Engineer: The target is a FAS1-like dehydratase domain-containing protein from Streptomyces, possibly just one domain of it.
Target sequence: MAPDAAYTGRLFHSAEPYLATRTDIRAFAEAVRDPNPVYRDPAAARALGYADIIAPPTFVVTVAGMVTRTLLEDPGFGFDTTQAIHHSQRVVPRRPIVAGDQLSTTSVLERLERVGGYHRLTLRSEVRDEDGGDVCTVVTVVLGP
The binder is an antibody Fv, numbered sequentially along each chain.
Starting design: VH: QVQLQQSDAELVKPGASVKISCKASGYTFTGPRMHWVKQKPEQGLEWIGYIDLNSGTTKYNEKFKGKATLTADKSSSTAYMQLNSLTSEDSAVYFCKMTKTEYWGQGTTLTVSS VL: DIVMTQSQKFMSTSLGNRVSVTCKASQNKKIFVAWFQQKPGQSPKTLIYSNSYQASGVPDRFTGSGSGTDFTLTINNVQSEDLAEYFCQQNYKGIRTFGGGTKLEIK

A model of the two together, with the target as the first chain:
Amino acid sequence: MAPDAAYTGRLFHSAEPYLATRTDIRAFAEAVRDPNPVYRDPAAARALGYADIIAPPTFVVTVAGMVTRTLLEDPGFGFDTTQAIHHSQRVVPRRPIVAGDQLSTTSVLERLERVGGYHRLTLRSEVRDEDGGDVCTVVTVVLGP
Amino acid sequence: QVQLQQSDAELVKPGASVKISCKASGYTFTGPRMHWVKQKPEQGLEWIGYIDLNSGTTKYNEKFKGKATLTADKSSSTAYMQLNSLTSEDSAVYFCKMTKTEYWGQGTTLTVSS
Amino acid sequence: DIVMTQSQKFMSTSLGNRVSVTCKASQNKKIFVAWFQQKPGQSPKTLIYSNSYQASGVPDRFTGSGSGTDFTLTINNVQSEDLAEYFCQQNYKGIRTFGGGTKLEIK
């Protein structure tokens, strides 16, 4: 079964804003082995003019993934996520994520291509804060049958 | 460290206008939003609105549309609030506050006296 | 606009007790609530933002909770320095409103 091309260009929105917590940020910093104290110690982040710890630059990929997963796992789309390969990602930051940010994501399937025996999905996500301010753009390429 | 320094207290006559300033320094992130809050003596707080210091984008509490005008000077990192057609109901302490921070200005007392 | 109501204008407690300051929203929207402490003659101080997350430097005994229309600031092990007025503030789509405040007295 091929993924349904009618999904191309549809907008997918986060159902609820994601609250970037100190716990999630610290866990991500530990997982990527980044010892920078601004990801753990509010005092270090305050020295840089932030109200709380900030997230490592790639943390936003996990935030965007909460929304793009909804598309990829939609039964009507017909994409087999069990065979999917995360090919690449590109992050265009506008500002750091700060603990306490209430992030909303809008994602779109920009392109759906057949490449040999596989499909290539290009997903674009726009992440914004609670006031509608731009935080980051994430572009993810996924391959699957 | 972020610091918010507000302009001095004002004593003005009814019907006049006033412009209160809030100068921000010591921040490093892009697109800070400056909020304005009104507090009448021994009463609660009212949110007036915010301005984005980079873009100049504003959002207002409906109650204050027409009363308050928010502007900013990017080069000096200074937010301004102009209050028009002043009455005694506008006598209050006005605070600036940067979004999602403990950084509040020291307050500017406005007294509207006939 | 969403009206935030703090039905208790005054509360009285003793040192070491737990006290709960409540705030009720006029509409069941997905809102985020912040809590502020203000001592006489001072600027407000942010205690809690985004419903439950402490601002930097706030003692652990201050916690926030709630969802829907009902939100609570809990002060555990009340100390003499907690004598202040407490305000909730909601944010819905960038529009903010404050509750009327609750003055905490310590006997």
What does the site look like?

Analyst: It includes an acidic loop, target Glu130 to Asp134, and strand segments around Leu19 and Gly100 to Gln102. Structures and binding effects here are model predictions, and experiments might disagree.

Engineer: What happens with heavy p.Phe29Gly, heavy p.Arg33Trp and light p.Lys93Gly?

Analyst: Computed binding goes up, making this the incumbent. Heavy position 33 trades salt bridges with target Asp129 and Asp131 for packing on Gly133, where an exposed backbone may suit a flat ring. Neither new glycine makes steady contact, and the residues they replace made little or none. The pose shifts: light Asn91 gains a hydrogen bond to target Gln102, while light Lys30 loses its salt bridge to target Glu16. No single mutation can take the credit.

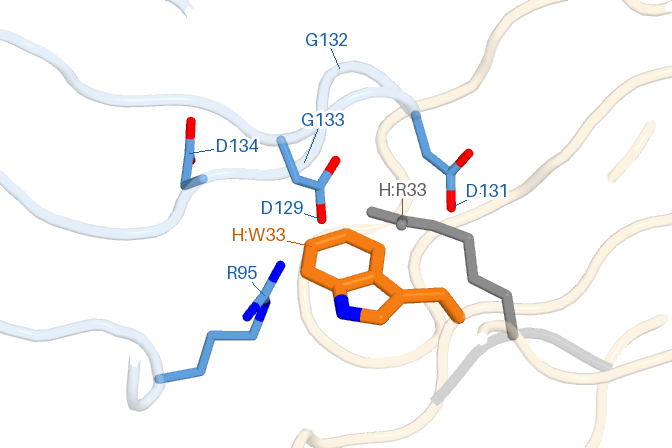
Heavy p.Arg33Trp near target Asp129, Asp131 and Gly133, with the old side chain gray, the new orange and target residues blue. These views use one predicted model apiece and draw its polar contacts as dashes; the discussion ignores those that don't recur across predictions.

Engineer: How about heavy p.Lys100His with light p.Lys30His?

Analyst: Computed binding goes down sharply, and no reliable pose emerges. Heavy Lys100 pairs with target Asp101 and Glu130; light Lys30 rests against target Glu16 and hydrogen-bonds to the Pro17 backbone. Shorter, mostly neutral histidines probably suit these acidic surroundings less well.

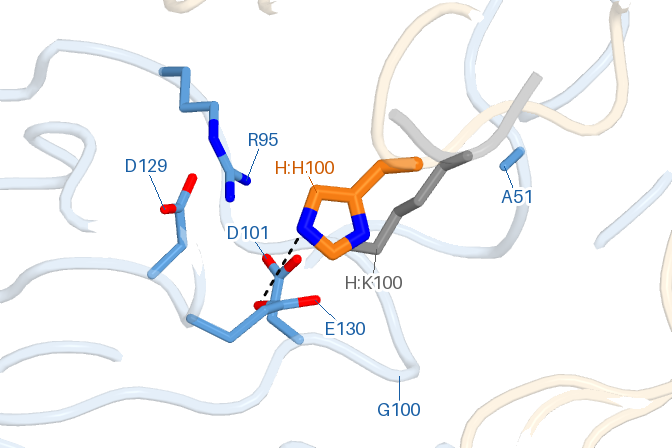
Heavy p.Lys100His near target Arg95, Asp101 and Glu130.

Engineer: And heavy p.Gly29Asn, light p.Ser50Thr and light p.Ser56Leu?

Analyst: Computed binding drops steeply, leaving the placement uncertain. Light Ser50 sits against target Gly100, hydrogen-bonding to its backbone and to Gln102. Threonine keeps the hydroxyl, but its methyl may crowd that spot. Heavy Gly29 has no steady contact and light Ser56 only grazes target Ala51, though either mutation could contribute.

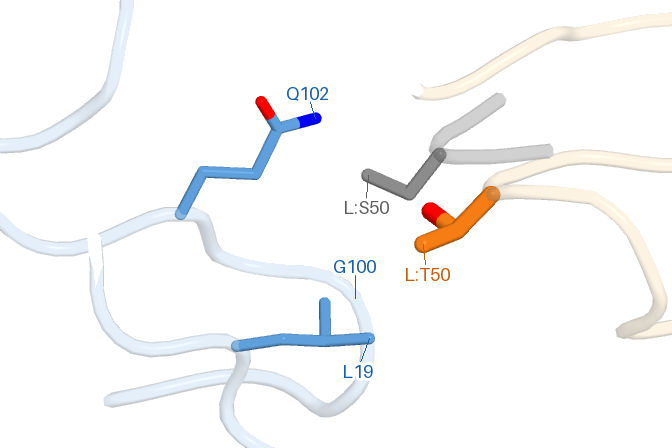
Light p.Ser50Thr near target Leu19, Gly100 and Gln102.

Engineer: What does light p.Ser50Arg do alongside light p.Gly94Asp?

Analyst: The pair sends computed binding far down, without a dependable pose. Arginine may be too long for the serine's niche, and aspartate puts negative charge where the glycine brushes target Glu130.

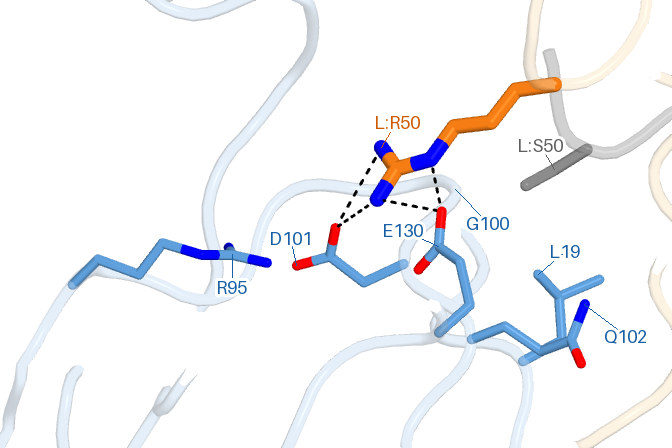
Light p.Ser50Arg near target Gly100, Asp101 and Gln102.

Engineer: Suppose the step is heavy p.Lys100Arg, light p.Lys30Asn and light p.Tyr53Phe?

Analyst: Computed binding falls a long way. In a shifted pose, heavy Arg100 lacks the lysine's salt bridges yet stays near positive target Arg95, so charge alone seems insufficient. Light Asn30 hardly reaches target Glu16 and loses the Pro17 bond. Light Phe53 still lies on target Ala99 and Gly100, but the tyrosine's hydrogen bond to the Arg22 backbone is gone.

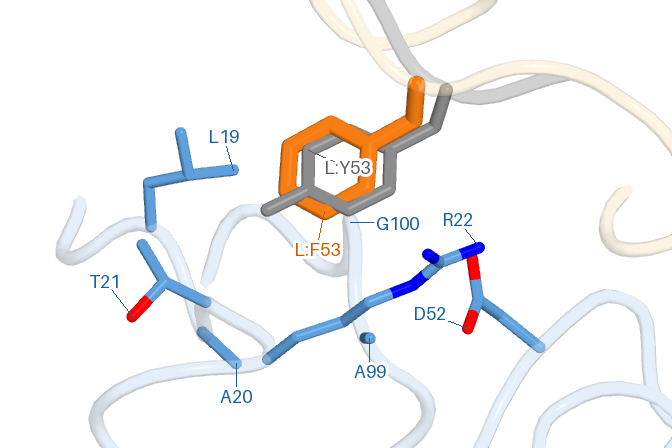
Light p.Tyr53Phe near target Arg22, Ala99 and Gly100.

Engineer: What about light p.Ser50Gln with light p.Arg96Lys?

Analyst: There is a large drop in computed binding, with no convincing pose. Light Arg96 forms a salt bridge with target Asp131 and bonds to the Glu130 backbone; lysine may not manage both. Glutamine stays polar but needs more room than serine.

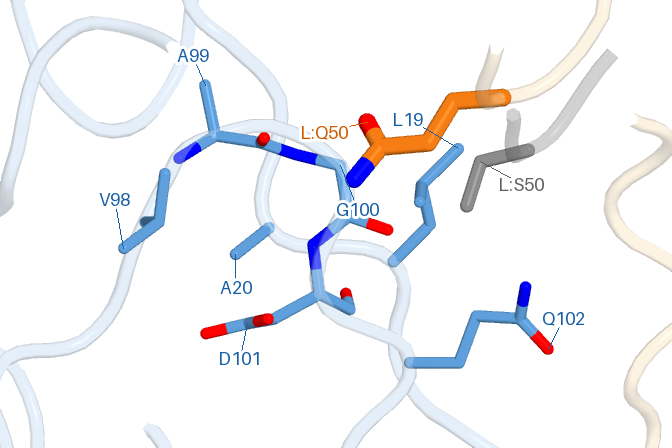
Light p.Ser50Gln overlaid on the incumbent's pose, near target Gly100 and Gln102.

Engineer: How do light p.Tyr49His, p.Ser50Arg and p.Tyr53Leu fare?

Analyst: Computed binding goes down heavily, and the complex is poorly defined. All three original residues touch target Gly100, with light Tyr49 also contacting target Ala51 and bonding to the Ala99 backbone. Changing them together plausibly disrupts the fit against this stretch.

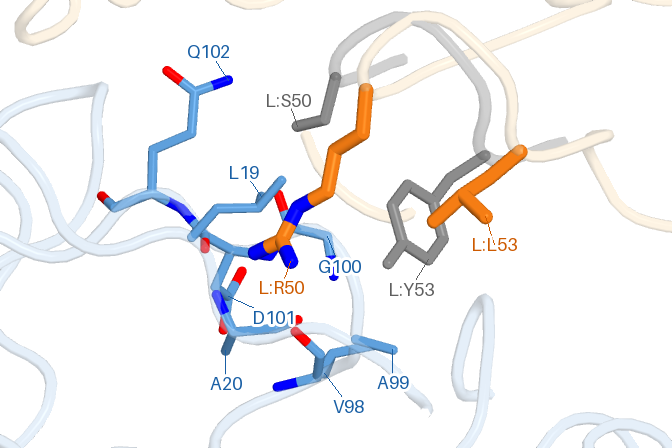
Light p.Ser50Arg and p.Tyr53Leu overlaid on the incumbent's pose, near target Ala99, Gly100 and Gln102.

Engineer: And light p.Phe32Leu plus p.Tyr53His?

Analyst: Computed binding sinks markedly, with no trustworthy pose. Light Phe32 covers target Pro17, Leu19 and Gln102, a patch leucine may fill less fully. Histidine probably falls short of the tyrosine's reach to target Arg22.

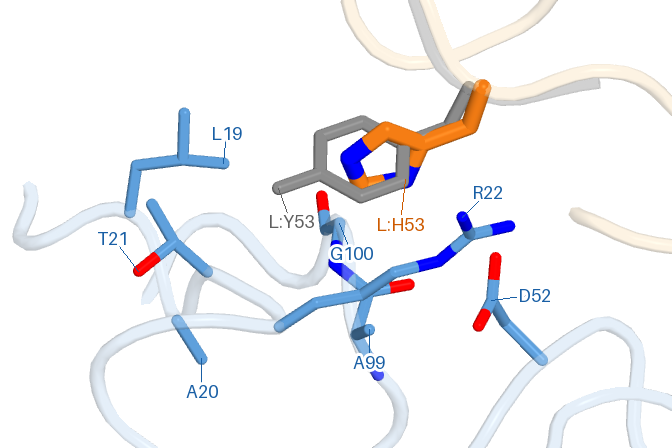
Light p.Tyr53His overlaid on the incumbent's pose, near target Arg22, Ala99 and Gly100.

Engineer: What comes of heavy p.Tyr27Val, light p.Phe32Ile and light p.Tyr53Leu?

Analyst: Down goes computed binding, by a wide margin, and the pose is unresolved. Heavy Tyr27 has no steady target contact, so suspicion falls on the light chain, where branched side chains replace two flat packing rings and remove a hydroxyl.

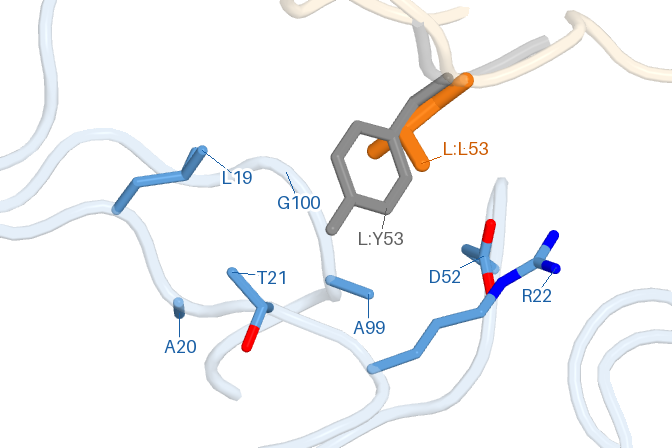
Light p.Tyr53Leu overlaid on the incumbent's pose, near target Arg22, Ala99 and Gly100.

Engineer: What about heavy p.Thr99Tyr with light p.Tyr49Ser?

Analyst: Computed binding goes up, and both mutations join the incumbent. Heavy Thr99 hydrogen-bonded to target Asp131, which the tyrosine merely skims. Light Ser49, in the framework, keeps none of the old contacts with target Ala51, Ala99 and Gly100. These losses don't explain the gain, but they suggest those contacts are dispensable.

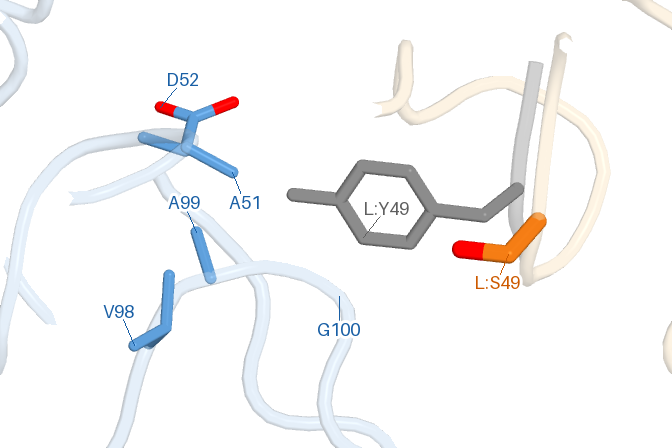
Light p.Tyr49Ser near target Ala51, Ala99 and Gly100.

Engineer: From there, heavy p.Trp33Ile, light p.Ser50Leu and light p.Tyr53Lys?

Analyst: Computed binding plunges, and no pose is credible. In this incumbent, heavy Trp33 lies against target Asp131 and Gly132, where isoleucine offers less surface. Leucine's side chain cannot make the serine's hydrogen bonds, and lysine lacks the tyrosine's ring.

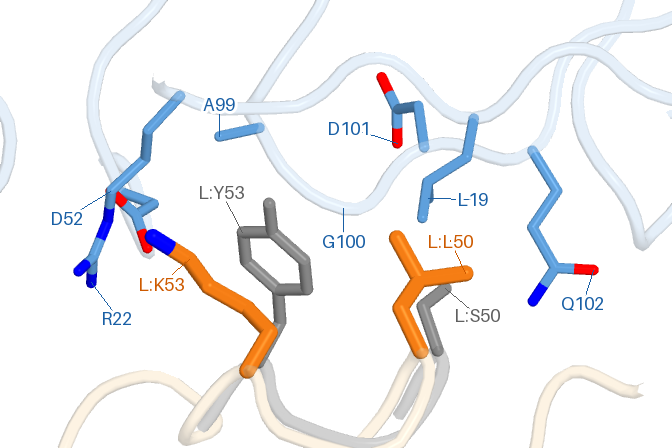
Light p.Tyr53Lys and p.Ser50Leu overlaid on the incumbent's pose, near target Arg22, Gly100 and Gln102.

Engineer: How about heavy p.Tyr99Leu, light p.Phe32Tyr and light p.Asn91Tyr?

Analyst: The step takes computed binding sharply down, with the placement in doubt. Light Phe32 and Asn91 both meet target Gln102, so enlarging both may crowd it and break the asparagine's hydrogen bond. Heavy Tyr99 has little direct contact to lose.

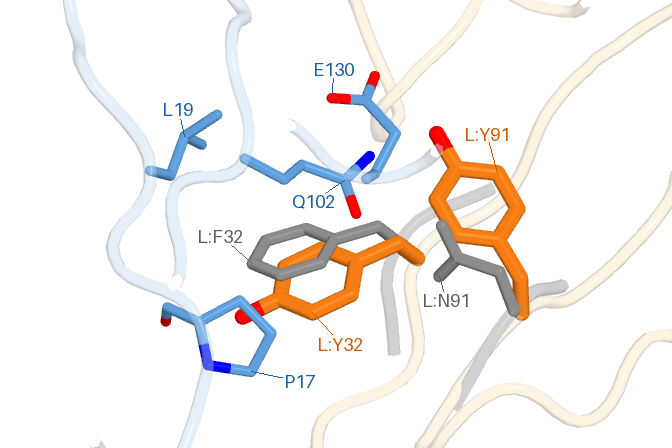
Light p.Phe32Tyr and p.Asn91Tyr overlaid on the incumbent's pose, near target Pro17, Leu19 and Gln102.

Engineer: And heavy p.Gly31Asp, light p.Ser56Asn and light p.Asn91Tyr?

Analyst: Computed binding is much lower, without a reliable pose. Heavy Gly31 grazes target Asp131 and Gly133, so aspartate may be repelled. Tyrosine again threatens the bond to target Gln102, while light Ser56 is only at the interface's edge.

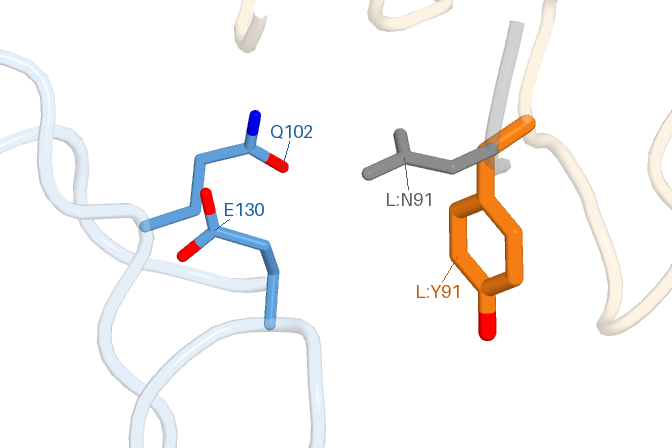
Light p.Asn91Tyr overlaid on the incumbent's pose, near target Gln102 and Glu130.

Engineer: What happens with heavy p.Gly31Ser, heavy p.Tyr99Met and light p.Ser50Thr?

Analyst: Computed binding goes down steeply, and the pose is uncertain. Both original heavy residues only brush the target's acidic loop, making threonine's extra bulk against target Gly100 a plausible, unproven cause.

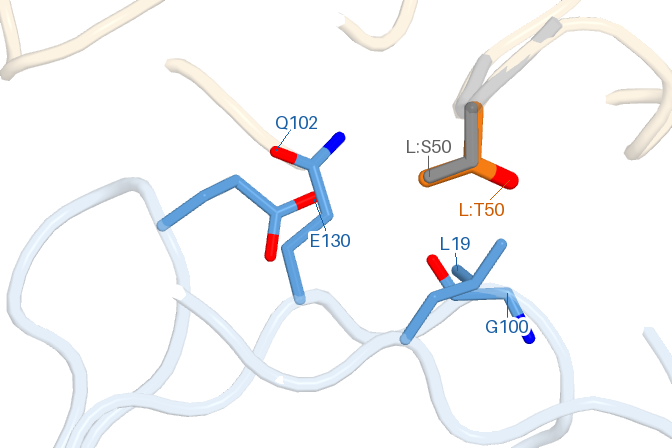
Light p.Ser50Thr overlaid on the incumbent's pose, near target Leu19, Gly100 and Gln102.

Engineer: What about heavy p.Tyr99Asn, light p.Ser50Thr and light p.Gln54Pro?

Analyst: A large fall in computed binding follows, with no dependable pose. Threonine and the loss of heavy Tyr99 both recur. Light Gln54 has no steady contact, but proline could distort the loop carrying light Ser50 and Tyr53.

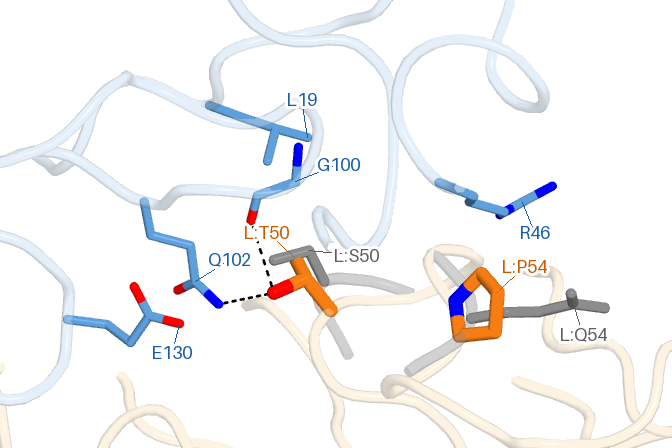
Light p.Ser50Thr and p.Gln54Pro near target Leu19, Gly100 and Gln102.

Engineer: Which design is best overall?

Analyst: The incumbent carrying heavy p.Phe29Gly, p.Arg33Trp and p.Thr99Tyr with light p.Tyr49Ser and p.Lys93Gly. Its computed binding is far above the start's, though confidence in the interface is moderate.
Final design: VH: QVQLQQSDAELVKPGASVKISCKASGYTGTGPWMHWVKQKPEQGLEWIGYIDLNSGTTKYNEKFKGKATLTADKSSSTAYMQLNSLTSEDSAVYFCKMYKTEYWGQGTTLTVSS VL: DIVMTQSQKFMSTSLGNRVSVTCKASQNKKIFVAWFQQKPGQSPKTLISSNSYQASGVPDRFTGSGSGTDFTLTINNVQSEDLAEYFCQQNYGGIRTFGGGTKLEIK

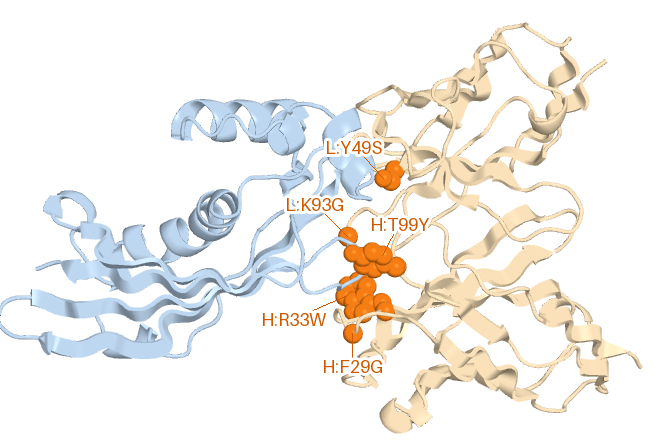
The final complex, with the target pale blue, the binder pale orange and side chains that differ from the start as orange spheres.

Engineer: So what does this target want?

Analyst: The predictions favor positive side chains facing its acids: heavy Lys100 at target Asp101 and Glu130, light Arg96 at target Asp131, and light Lys30 at target Glu16, where the final design has the salt bridge back. They favor rings for packing: heavy Trp33 on the acidic loop, light Phe32 on target Pro17 and Leu19, and light Tyr53 on target Ala99 and Gly100, also bonding to the Arg22 backbone. Compact polar residues, light Ser50 and Asn91, hold target Gln102, and heavy His35 bonds to target Asp131.

Every step combines mutations, so individual preferences are inferences. Still, the predictions argue against enlarging light Ser50 or Asn91, replacing light Phe32 or Tyr53, swapping those positive residues even for similar ones, and adding negative charge beside the acidic loop.